Interviewer: One arginine on the target, a FabA-like domain-containing protein from Rhodanobacteraceae, meets acidic side chains from both chains of our antibody Fv.

The target sequence is MSESADTAAFVHALRFDAGHPSFAGHFPGRPIVAGVLLLEAAAQALHAWRGLSVRQVVDAKFLAPLLPDEDAELTLMAVDERRFRFTVRRGDATLLRGTLEASA

The starting Fv is VH: QVQLQQSGPELVKPGASVKMSCKASGYNFLEYDIGWVKQRTGQGLEWIGEIDTAIGFTYYNEKFKDKATLTADKSSNTAYMQLSSLTSEDSAVYFCAREPLGLGGYFDYWGQGTTVTVSS VL: DIELTQSPASLSASVGETVTITCRASGNIDNKLAWYQQKQGKSPQLLVYKASNLADGVPSRFSGSGSGTQYSLKINSLQPEDFGSYYCQHHSESDQLTFGGGTKLEIK

Modelled complex:
Amino acid sequence: MSESADTAAFVHALRFDAGHPSFAGHFPGRPIVAGVLLLEAAAQALHAWRGLSVRQVVDAKFLAPLLPDEDAELTLMAVDERRFRFTVRRGDATLLRGTLEASA
Amino acid sequence: QVQLQQSGPELVKPGASVKMSCKASGYNFLEYDIGWVKQRTGQGLEWIGEIDTAIGFTYYNEKFKDKATLTADKSSNTAYMQLSSLTSEDSAVYFCAREPLGLGGYFDYWGQGTTVTVSS
Amino acid sequence: DIELTQSPASLSASVGETVTITCRASGNIDNKLAWYQQKQGKSPQLLVYKASNLADGVPSRFSGSGSGTQYSLKINSLQPEDFGSYYCQHHSESDQLTFGGGTKLEIK
């Protein structure tokens, strides 16, 4: 029997301040949050939510960049026991969406 | 056997709204987006938008964002499209189709279509 | 937004002929292109995805090719069931989806 957490979304705030070390190497003069950092944030959120580790990113679409000091929201929801859909949104705009597969 | 079964034809008056359904079976409904496509008689295919069935977020063609509203009901494996403020330009066949998540987005299975006729 | 231009708009051919339909994108789409067949009065059906991959159950006489902005669908040895309309389609990184204008393939 699935719990209410299995049917509910997990919502997690994201923000990368302008002092984050990655910005020096990611487009000098035009810093953006690297996509790998957003994927790592999604993996960390899955672990916090379900205690699961990510085996792979099944798919990911990068729709728009997240800039330093912008507030965003990561949402996770289970597709089945091992696969989880996620989004990163800034307000009503989706910046990243994809699917994570958890380890056994 | 993947199947997308759409609701029957609609005859409606200008200014009204219509809500049509797309019931999925034979697969995990939450693994695929459901997209909606318009085709007027003798014309090409026009993308309306799509819904992420797992999370519920929607993505619209700008042309249709004030015309169509996409929803999904996970418990019944059914996607819905509502069209508002109907005019004769909305008379068309409307298809639902599922889209695997992944690179190169495409529709691998289609419903049979719902015909909407707007007449006074 | 990416625009897709199909050519020709219509084409007449005989059973047994080989035909090629083209789809030009207004910008580089990195092989993110699909082809559909729609027979008169029916729903579209997927033929090709990712420019060159045949969908399950599609006969090997169909093939997709191309790169960058130029893509083609080739149908070898046309059969009676191949007549109908063909559409290319792209789904962009901005989650916008566009169809080409279509090509109507008629029996000569």

What surrounds that arginine?

Designer: It is target Arg97, on a strand, with target Arg85 and Lys61 also at the site. Every structure and outcome here is a prediction, not a measurement. Numbering runs sequentially along each chain, and residues without a chain label are the target's.

Interviewer: What happens with heavy-chain aspartate 52 to glutamine and phenylalanine 57 to glycine?

Designer: That mutant underperforms the starting design in silico. The aspartate forms salt bridges with Arg85 and Arg97, while the phenylalanine rests on Thr87 and Arg89. The model cannot place the mutant reliably, and losing either the charge or the ring could be responsible.

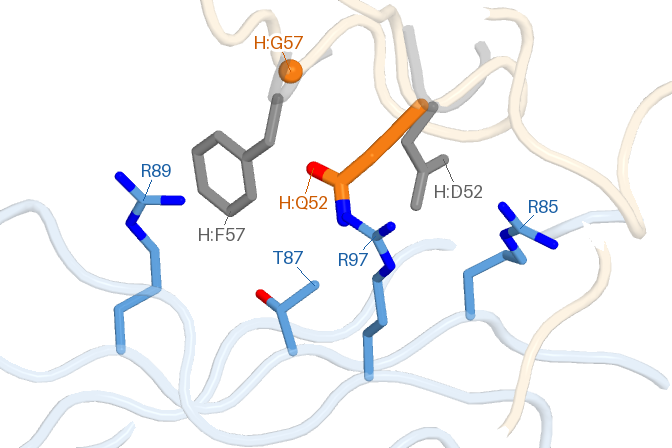
Heavy-chain aspartate 52 to glutamine and phenylalanine 57 to glycine near Arg85, Thr87, Arg89 and Arg97, with old side chains gray, new ones orange and target residues blue. Each close-up shows one of several predicted models, with close polar atoms joined by dashes; the text follows the consensus of the predictions, so the two can differ.

Interviewer: And heavy-chain tyrosine 32 and aspartate 52, both to leucine?

Designer: They are expected to hurt, and the pose is uncertain. The tyrosine only grazes Arg85, so I suspect the aspartate's missing charge, though the changes aren't separated.

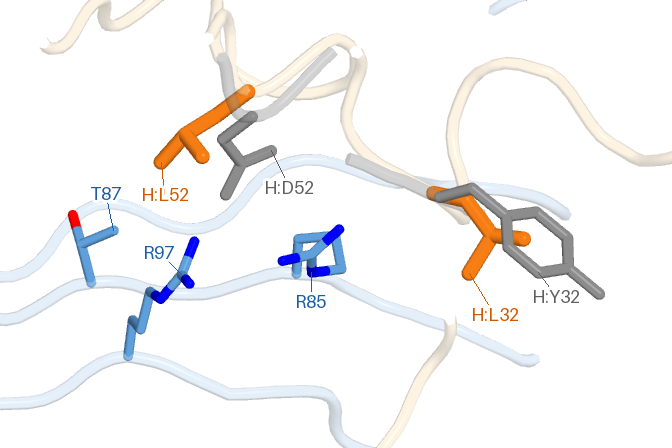
Heavy-chain tyrosine 32 and aspartate 52 to leucine, with Arg85, Thr87 and Arg97.

Interviewer: How about heavy-chain proline 100 to alanine with light-chain lysine 32 to glutamate?

Designer: This mutant outperforms in silico and becomes the baseline. Neither position holds a lasting target contact, before or after. Elsewhere, heavy-chain Ala54 reaches Met77 and heavy-chain Ile55 reaches Thr75. Altered loop flexibility or added negative charge facing a basic site might contribute indirectly.

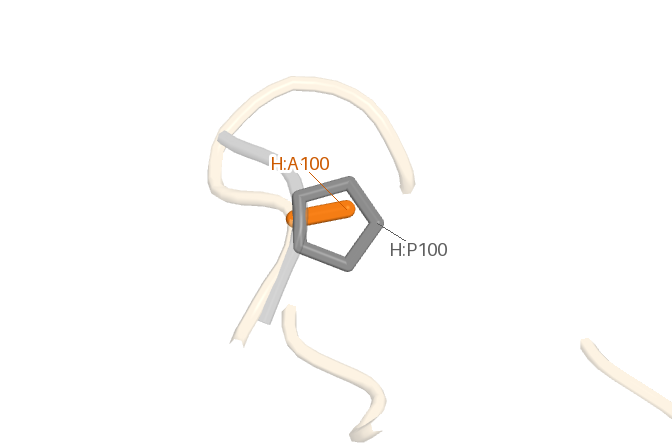
Heavy-chain proline 100 to alanine, with no target residue close enough to draw.

Interviewer: What about heavy-chain glycine 102 to tyrosine and light-chain aspartate 95 to leucine?

Designer: By the model, it is less likely to bind than the baseline. The glycine's backbone hydrogen-bonds to Asp59, and the aspartate pairs with Lys61 and Arg97 while touching Leu63. No dependable pose emerges; the ring may crowd the loop, or leucine may suit those charged partners poorly.

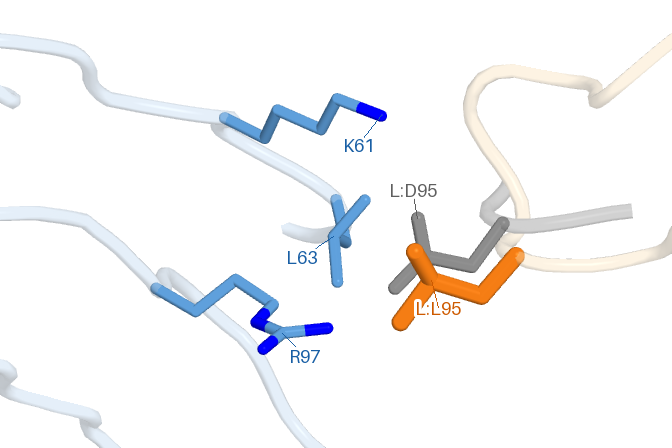
Light-chain aspartate 95 to leucine, with Lys61, Leu63 and Arg97.

Interviewer: Suppose we take heavy-chain phenylalanine 57 to aspartate and light-chain aspartate 95 to glutamate?

Designer: That is predicted to destabilize the complex severely, leaving its arrangement unresolved. One change removes the ring against Thr87 and Arg89, and the other lengthens the acid facing Lys61 and Arg97. Extra negative charge alone is apparently not enough.

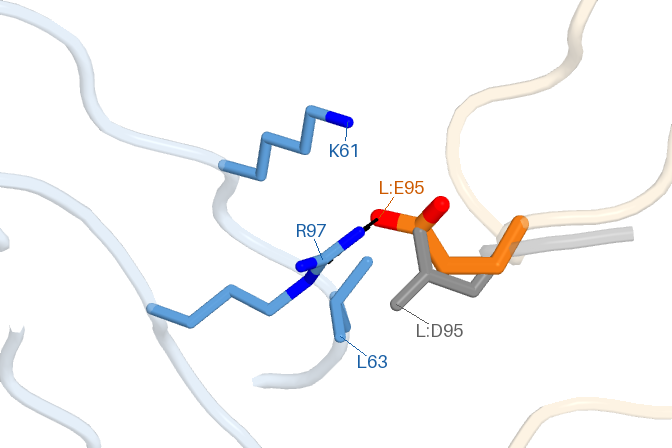
Light-chain aspartate 95 to glutamate beside Lys61, Leu63 and Arg97.

Interviewer: And heavy-chain tyrosine 59 to histidine?

Designer: Alone, it is expected to reduce affinity sharply. The tyrosine hydrogen-bonds to Thr94 and lies against both Thr94 and Arg97. The mutant has no trustworthy pose, but histidine is shorter and more polar, so it probably cannot do both jobs.

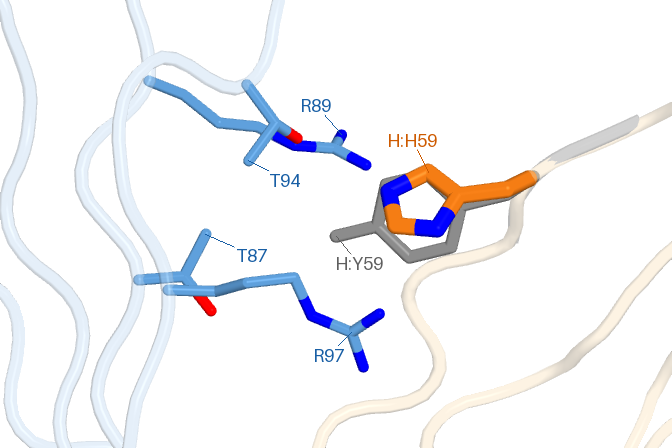
Heavy-chain tyrosine 59 to histidine, overlaid on the earlier pose with Thr87, Arg89, Thr94 and Arg97.

Interviewer: What of heavy-chain tyrosine 59 to glycine, with light-chain aspartate 95 to leucine?

Designer: The mutant is far less likely to bind, by the model, which finds no clear placement. Both original side chains contact Arg97, and neither replacement offers a side-chain hydrogen bond. That fits the histidine result, although two changes share the blame.

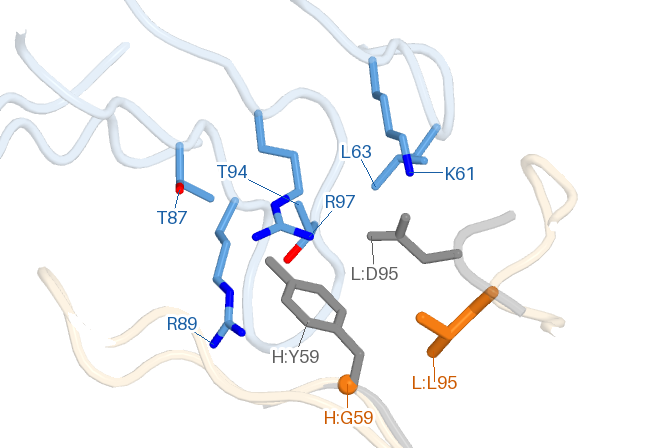
Heavy-chain tyrosine 59 to glycine and light-chain aspartate 95 to leucine, overlaid on the earlier pose with Lys61, Leu63, Thr94 and Arg97.

Interviewer: How do heavy-chain aspartate 33 to threonine and light-chain aspartate 95 to glutamine fare?

Designer: They underperform badly in silico, with the docking in doubt. The heavy-chain acid bridges Arg85 and Arg97, and the light-chain acid bridges Lys61 and Arg97. Neutralizing both at once may leave that basic cluster with too few partners.

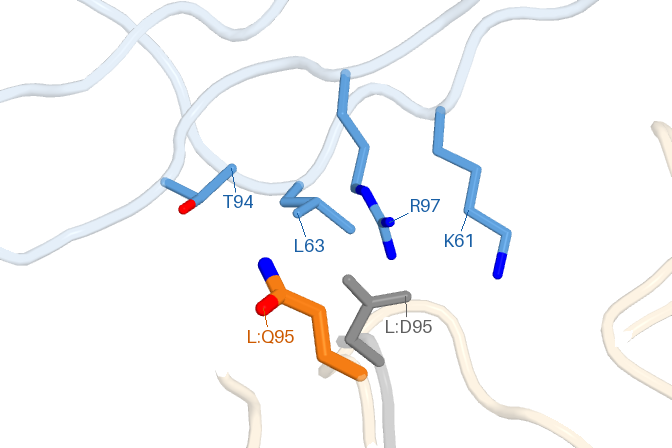
Light-chain aspartate 95 to glutamine, overlaid on the earlier pose with Lys61, Leu63, Thr94 and Arg97.

Interviewer: And heavy-chain aspartate 52 to glycine with leucine 101 to aspartate?

Designer: Expect them to hurt greatly; no convincing pose appears. Both original residues lean on Arg85, and the aspartate also pairs with it and Arg97. An acid elsewhere seemingly cannot stand in for heavy-chain Asp52, though losing the leucine may also matter.

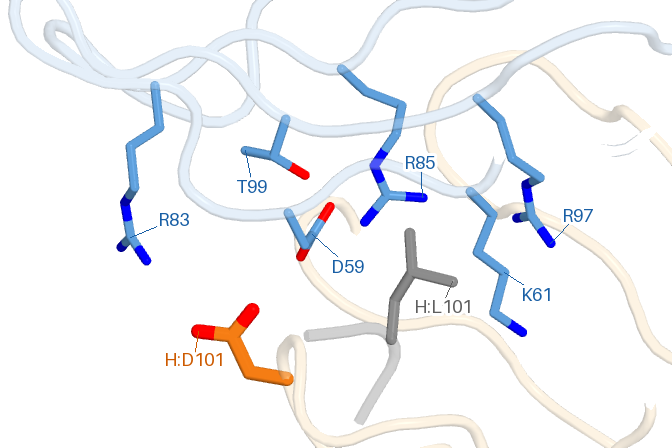
Heavy-chain leucine 101 to aspartate, overlaid on the earlier pose with Asp59, Lys61, Arg83, Arg85 and Arg97.

Interviewer: What does heavy-chain tyrosine 32 to arginine do?

Designer: It is expected to enhance affinity, and it joins the baseline. Either side chain merely brushes Arg85, so direct contacts don't explain this. Heavy-chain Leu103 gains packing on Asp59 and Arg97, while heavy-chain Glu31, Ala54 and Leu101 lose theirs on Val79, Met77 and Arg85, respectively. The loops may be resettling.

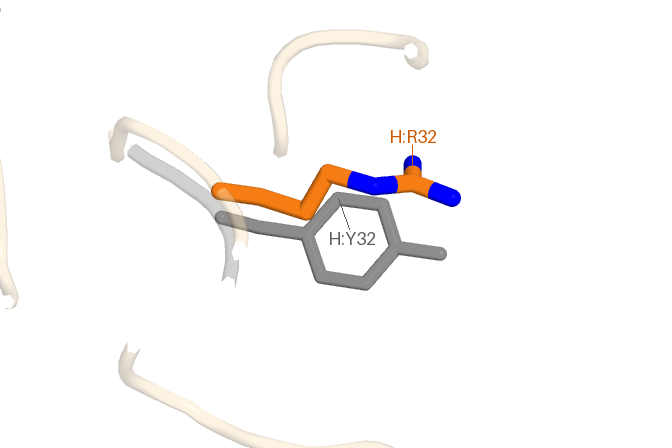
Heavy-chain tyrosine 32 to arginine, with no target residue near enough to show.

Interviewer: How about heavy-chain asparagine 28 to leucine and alanine 54 to tryptophan?

Designer: The pair is predicted to destabilize the complex. Leucine trades a hydrogen bond to Val79's backbone for packing. Where alanine touches just Arg85, tryptophan also covers Thr75, Met77, Phe86 and Thr87. But the pose shifts, and heavy-chain Asp33 loses its Arg85 salt bridge. The added bulk may displace the antibody.

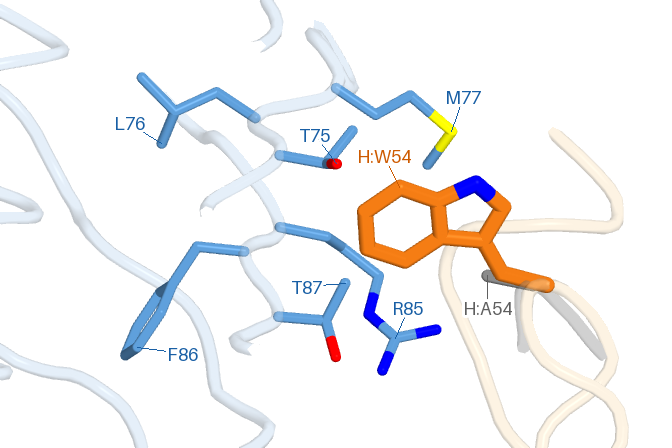
Heavy-chain alanine 54 to tryptophan with Thr75, Met77, Arg85, Phe86 and Thr87, the old binder overlaid on the new pose.

Interviewer: And heavy-chain glutamate 99 to leucine with light-chain histidine 91 to alanine?

Designer: This mutant performs about the same in silico, so the baseline stays. Neither heavy-chain side chain engages the target steadily. Alanine gives up histidine's hydrogen bond to Lys61, while light-chain Asp95 gains packing there and heavy-chain Leu103 leaves Arg97. Either that bond is dispensable or the effects cancel.

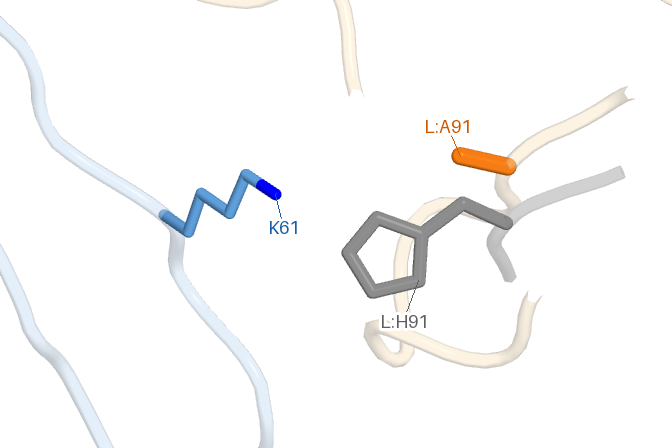
Light-chain histidine 91 to alanine, with Lys61.

Interviewer: What about heavy-chain isoleucine 55 to lysine and light-chain glutamate 93 to aspartate?

Designer: A large drop in affinity is expected, with no settled pose. The isoleucine nestles against Arg85, Phe86 and Thr87, whereas the glutamate only skims Lys61, Phe62 and Leu63. My likelier suspect is lysine, which puts positive charge in a packing position beside an arginine.

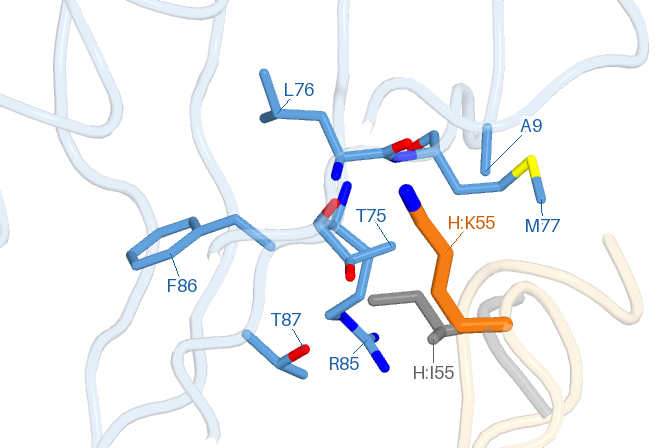
Heavy-chain isoleucine 55 to lysine, overlaid on the earlier pose with Thr75, Met77, Arg85, Phe86 and Thr87.

Interviewer: And heavy-chain phenylalanine 57 to leucine plus glycine 102 to alanine?

Designer: By the model, binding becomes much less likely, and the pose is unclear. Leucine may not match the flat ring against Thr87 and Arg89. The glycine now scarcely meets Asp59, but its loop may need the backbone freedom.

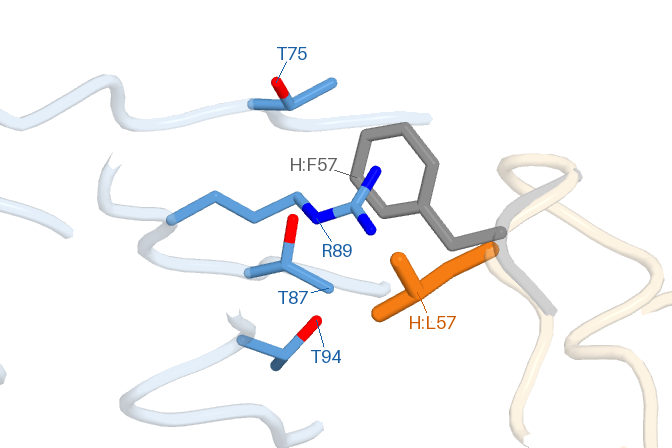
Heavy-chain phenylalanine 57 to leucine, overlaid on the earlier pose with Thr75, Thr87, Arg89 and Thr94.

Interviewer: How does heavy-chain glutamate 99 to leucine do with light-chain aspartate 95 to asparagine?

Designer: It is predicted to stabilize the complex, so both changes enter the baseline. The leucine still has no steady contact. Asparagine replaces salt bridges to Lys61 and Arg97 with a hydrogen bond to Arg97, and heavy-chain Asp33 loses its bridge to Arg85. Those contacts don't explain the gain. Perhaps a short, polar side chain matters more than charge here, but the earlier leucine, glutamate and glutamine all came with other changes.

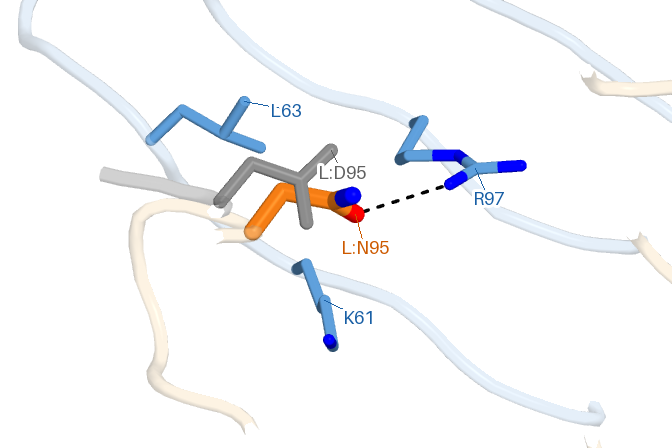
Light-chain aspartate 95 to asparagine, with Lys61, Leu63 and Arg97.

Interviewer: What about heavy-chain leucine 103 to isoleucine and light-chain histidine 91 to glutamine?

Designer: They are expected to help, and both carry forward. In this baseline the leucine has no stable contact, whereas isoleucine fits against Asp59, Ala60, Lys61, Arg85, Arg97 and Gly98, and its backbone hydrogen-bonds to Lys61. Glutamine keeps the histidine's bond to Lys61. Heavy-chain Gly102 and light-chain Glu93 and Asn95 gain hydrogen bonds, while light-chain Ser92 loses one. Isoleucine's branching may seat the loop better, though neither change appears alone.

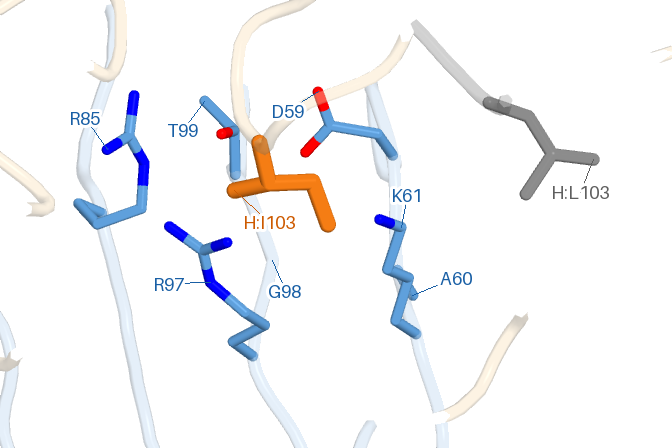
Heavy-chain leucine 103 to isoleucine with Asp59, Ala60, Lys61, Arg85, Arg97 and Gly98, the old binder overlaid on the new pose.

Interviewer: And heavy-chain aspartate 52 to glutamate?

Designer: It underperforms the baseline in silico. Aspartate bridges both Arg85 and Arg97; glutamate keeps Arg97 and hydrogen-bonds to Thr87 but lets go of Arg85. Although heavy-chain Asp33 picks up Arg85, heavy-chain Ile55 and Tyr59 lose some packing. Alongside the neutral replacements, this suggests both length and charge matter.

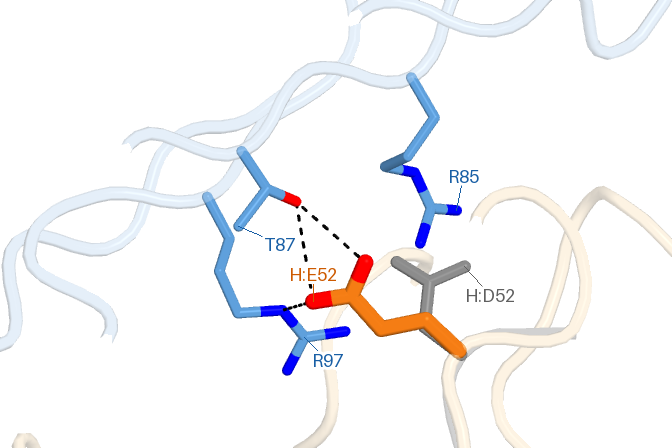
Heavy-chain aspartate 52 to glutamate, with Arg85, Thr87 and Arg97.

Interviewer: What about heavy-chain leucine 30 to valine and isoleucine 55 to phenylalanine?

Designer: They are expected to reduce affinity substantially. Valine hardly reaches Val79, where leucine sits snugly. Phenylalanine keeps the isoleucine's contacts and adds Leu76, but heavy-chain Asp52 and Gly102 each lose a contact with Arg85, and heavy-chain Ile103 leaves Asp59. The larger ring may wedge the surfaces apart, though valine could contribute.

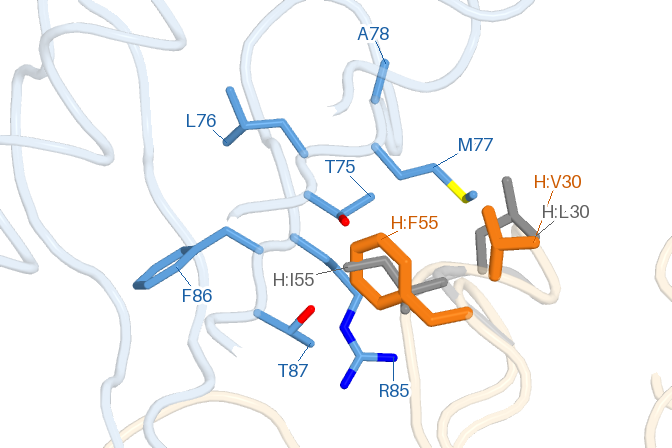
Heavy-chain leucine 30 to valine and isoleucine 55 to phenylalanine, with Thr75, Leu76, Met77, Arg85, Phe86 and Thr87.

Interviewer: Which design comes out best?

Designer: The one with heavy-chain Arg32, Leu99, Ala100 and Ile103, and light-chain Glu32, Gln91 and Asn95. It far outperforms the start in silico, with a confidently predicted interface.

Its sequence is VH: QVQLQQSGPELVKPGASVKMSCKASGYNFLERDIGWVKQRTGQGLEWIGEIDTAIGFTYYNEKFKDKATLTADKSSNTAYMQLSSLTSEDSAVYFCARLALGIGGYFDYWGQGTTVTVSS VL: DIELTQSPASLSASVGETVTITCRASGNIDNELAWYQQKQGKSPQLLVYKASNLADGVPSRFSGSGSGTQYSLKINSLQPEDFGSYYCQHQSESNQLTFGGGTKLEIK

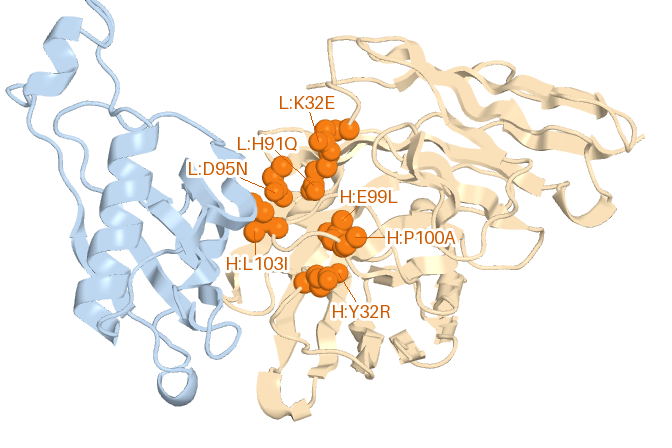
The final complex, target pale blue and binder pale orange, with side chains that differ from the start as orange spheres.

Interviewer: So what does this target want?

Designer: The predictions favor acids around its arginines: heavy-chain Asp52 between Arg85 and Arg97, heavy-chain Asp33 and Glu50 at Arg97, and heavy-chain Glu31 at Arg83. They favor aromatic heavy-chain Tyr59 over Thr94 and Arg97, and heavy-chain Phe57 over Thr87 and Arg89. Aliphatic heavy-chain Leu30, Ile55 and Ile103 supply packing, beside a flexible heavy-chain Gly102. Lys61 is well served by neutral amides, light-chain Gln91 and Asn95.

The clearest things to avoid, from single changes, are lengthening heavy-chain Asp52 and shortening heavy-chain Tyr59. Paired changes also argue against neutralizing that aspartate, removing the heavy-chain Phe57 ring, enlarging heavy-chain Ala54 or Gly102, and putting bulk or positive charge at heavy-chain Ile55.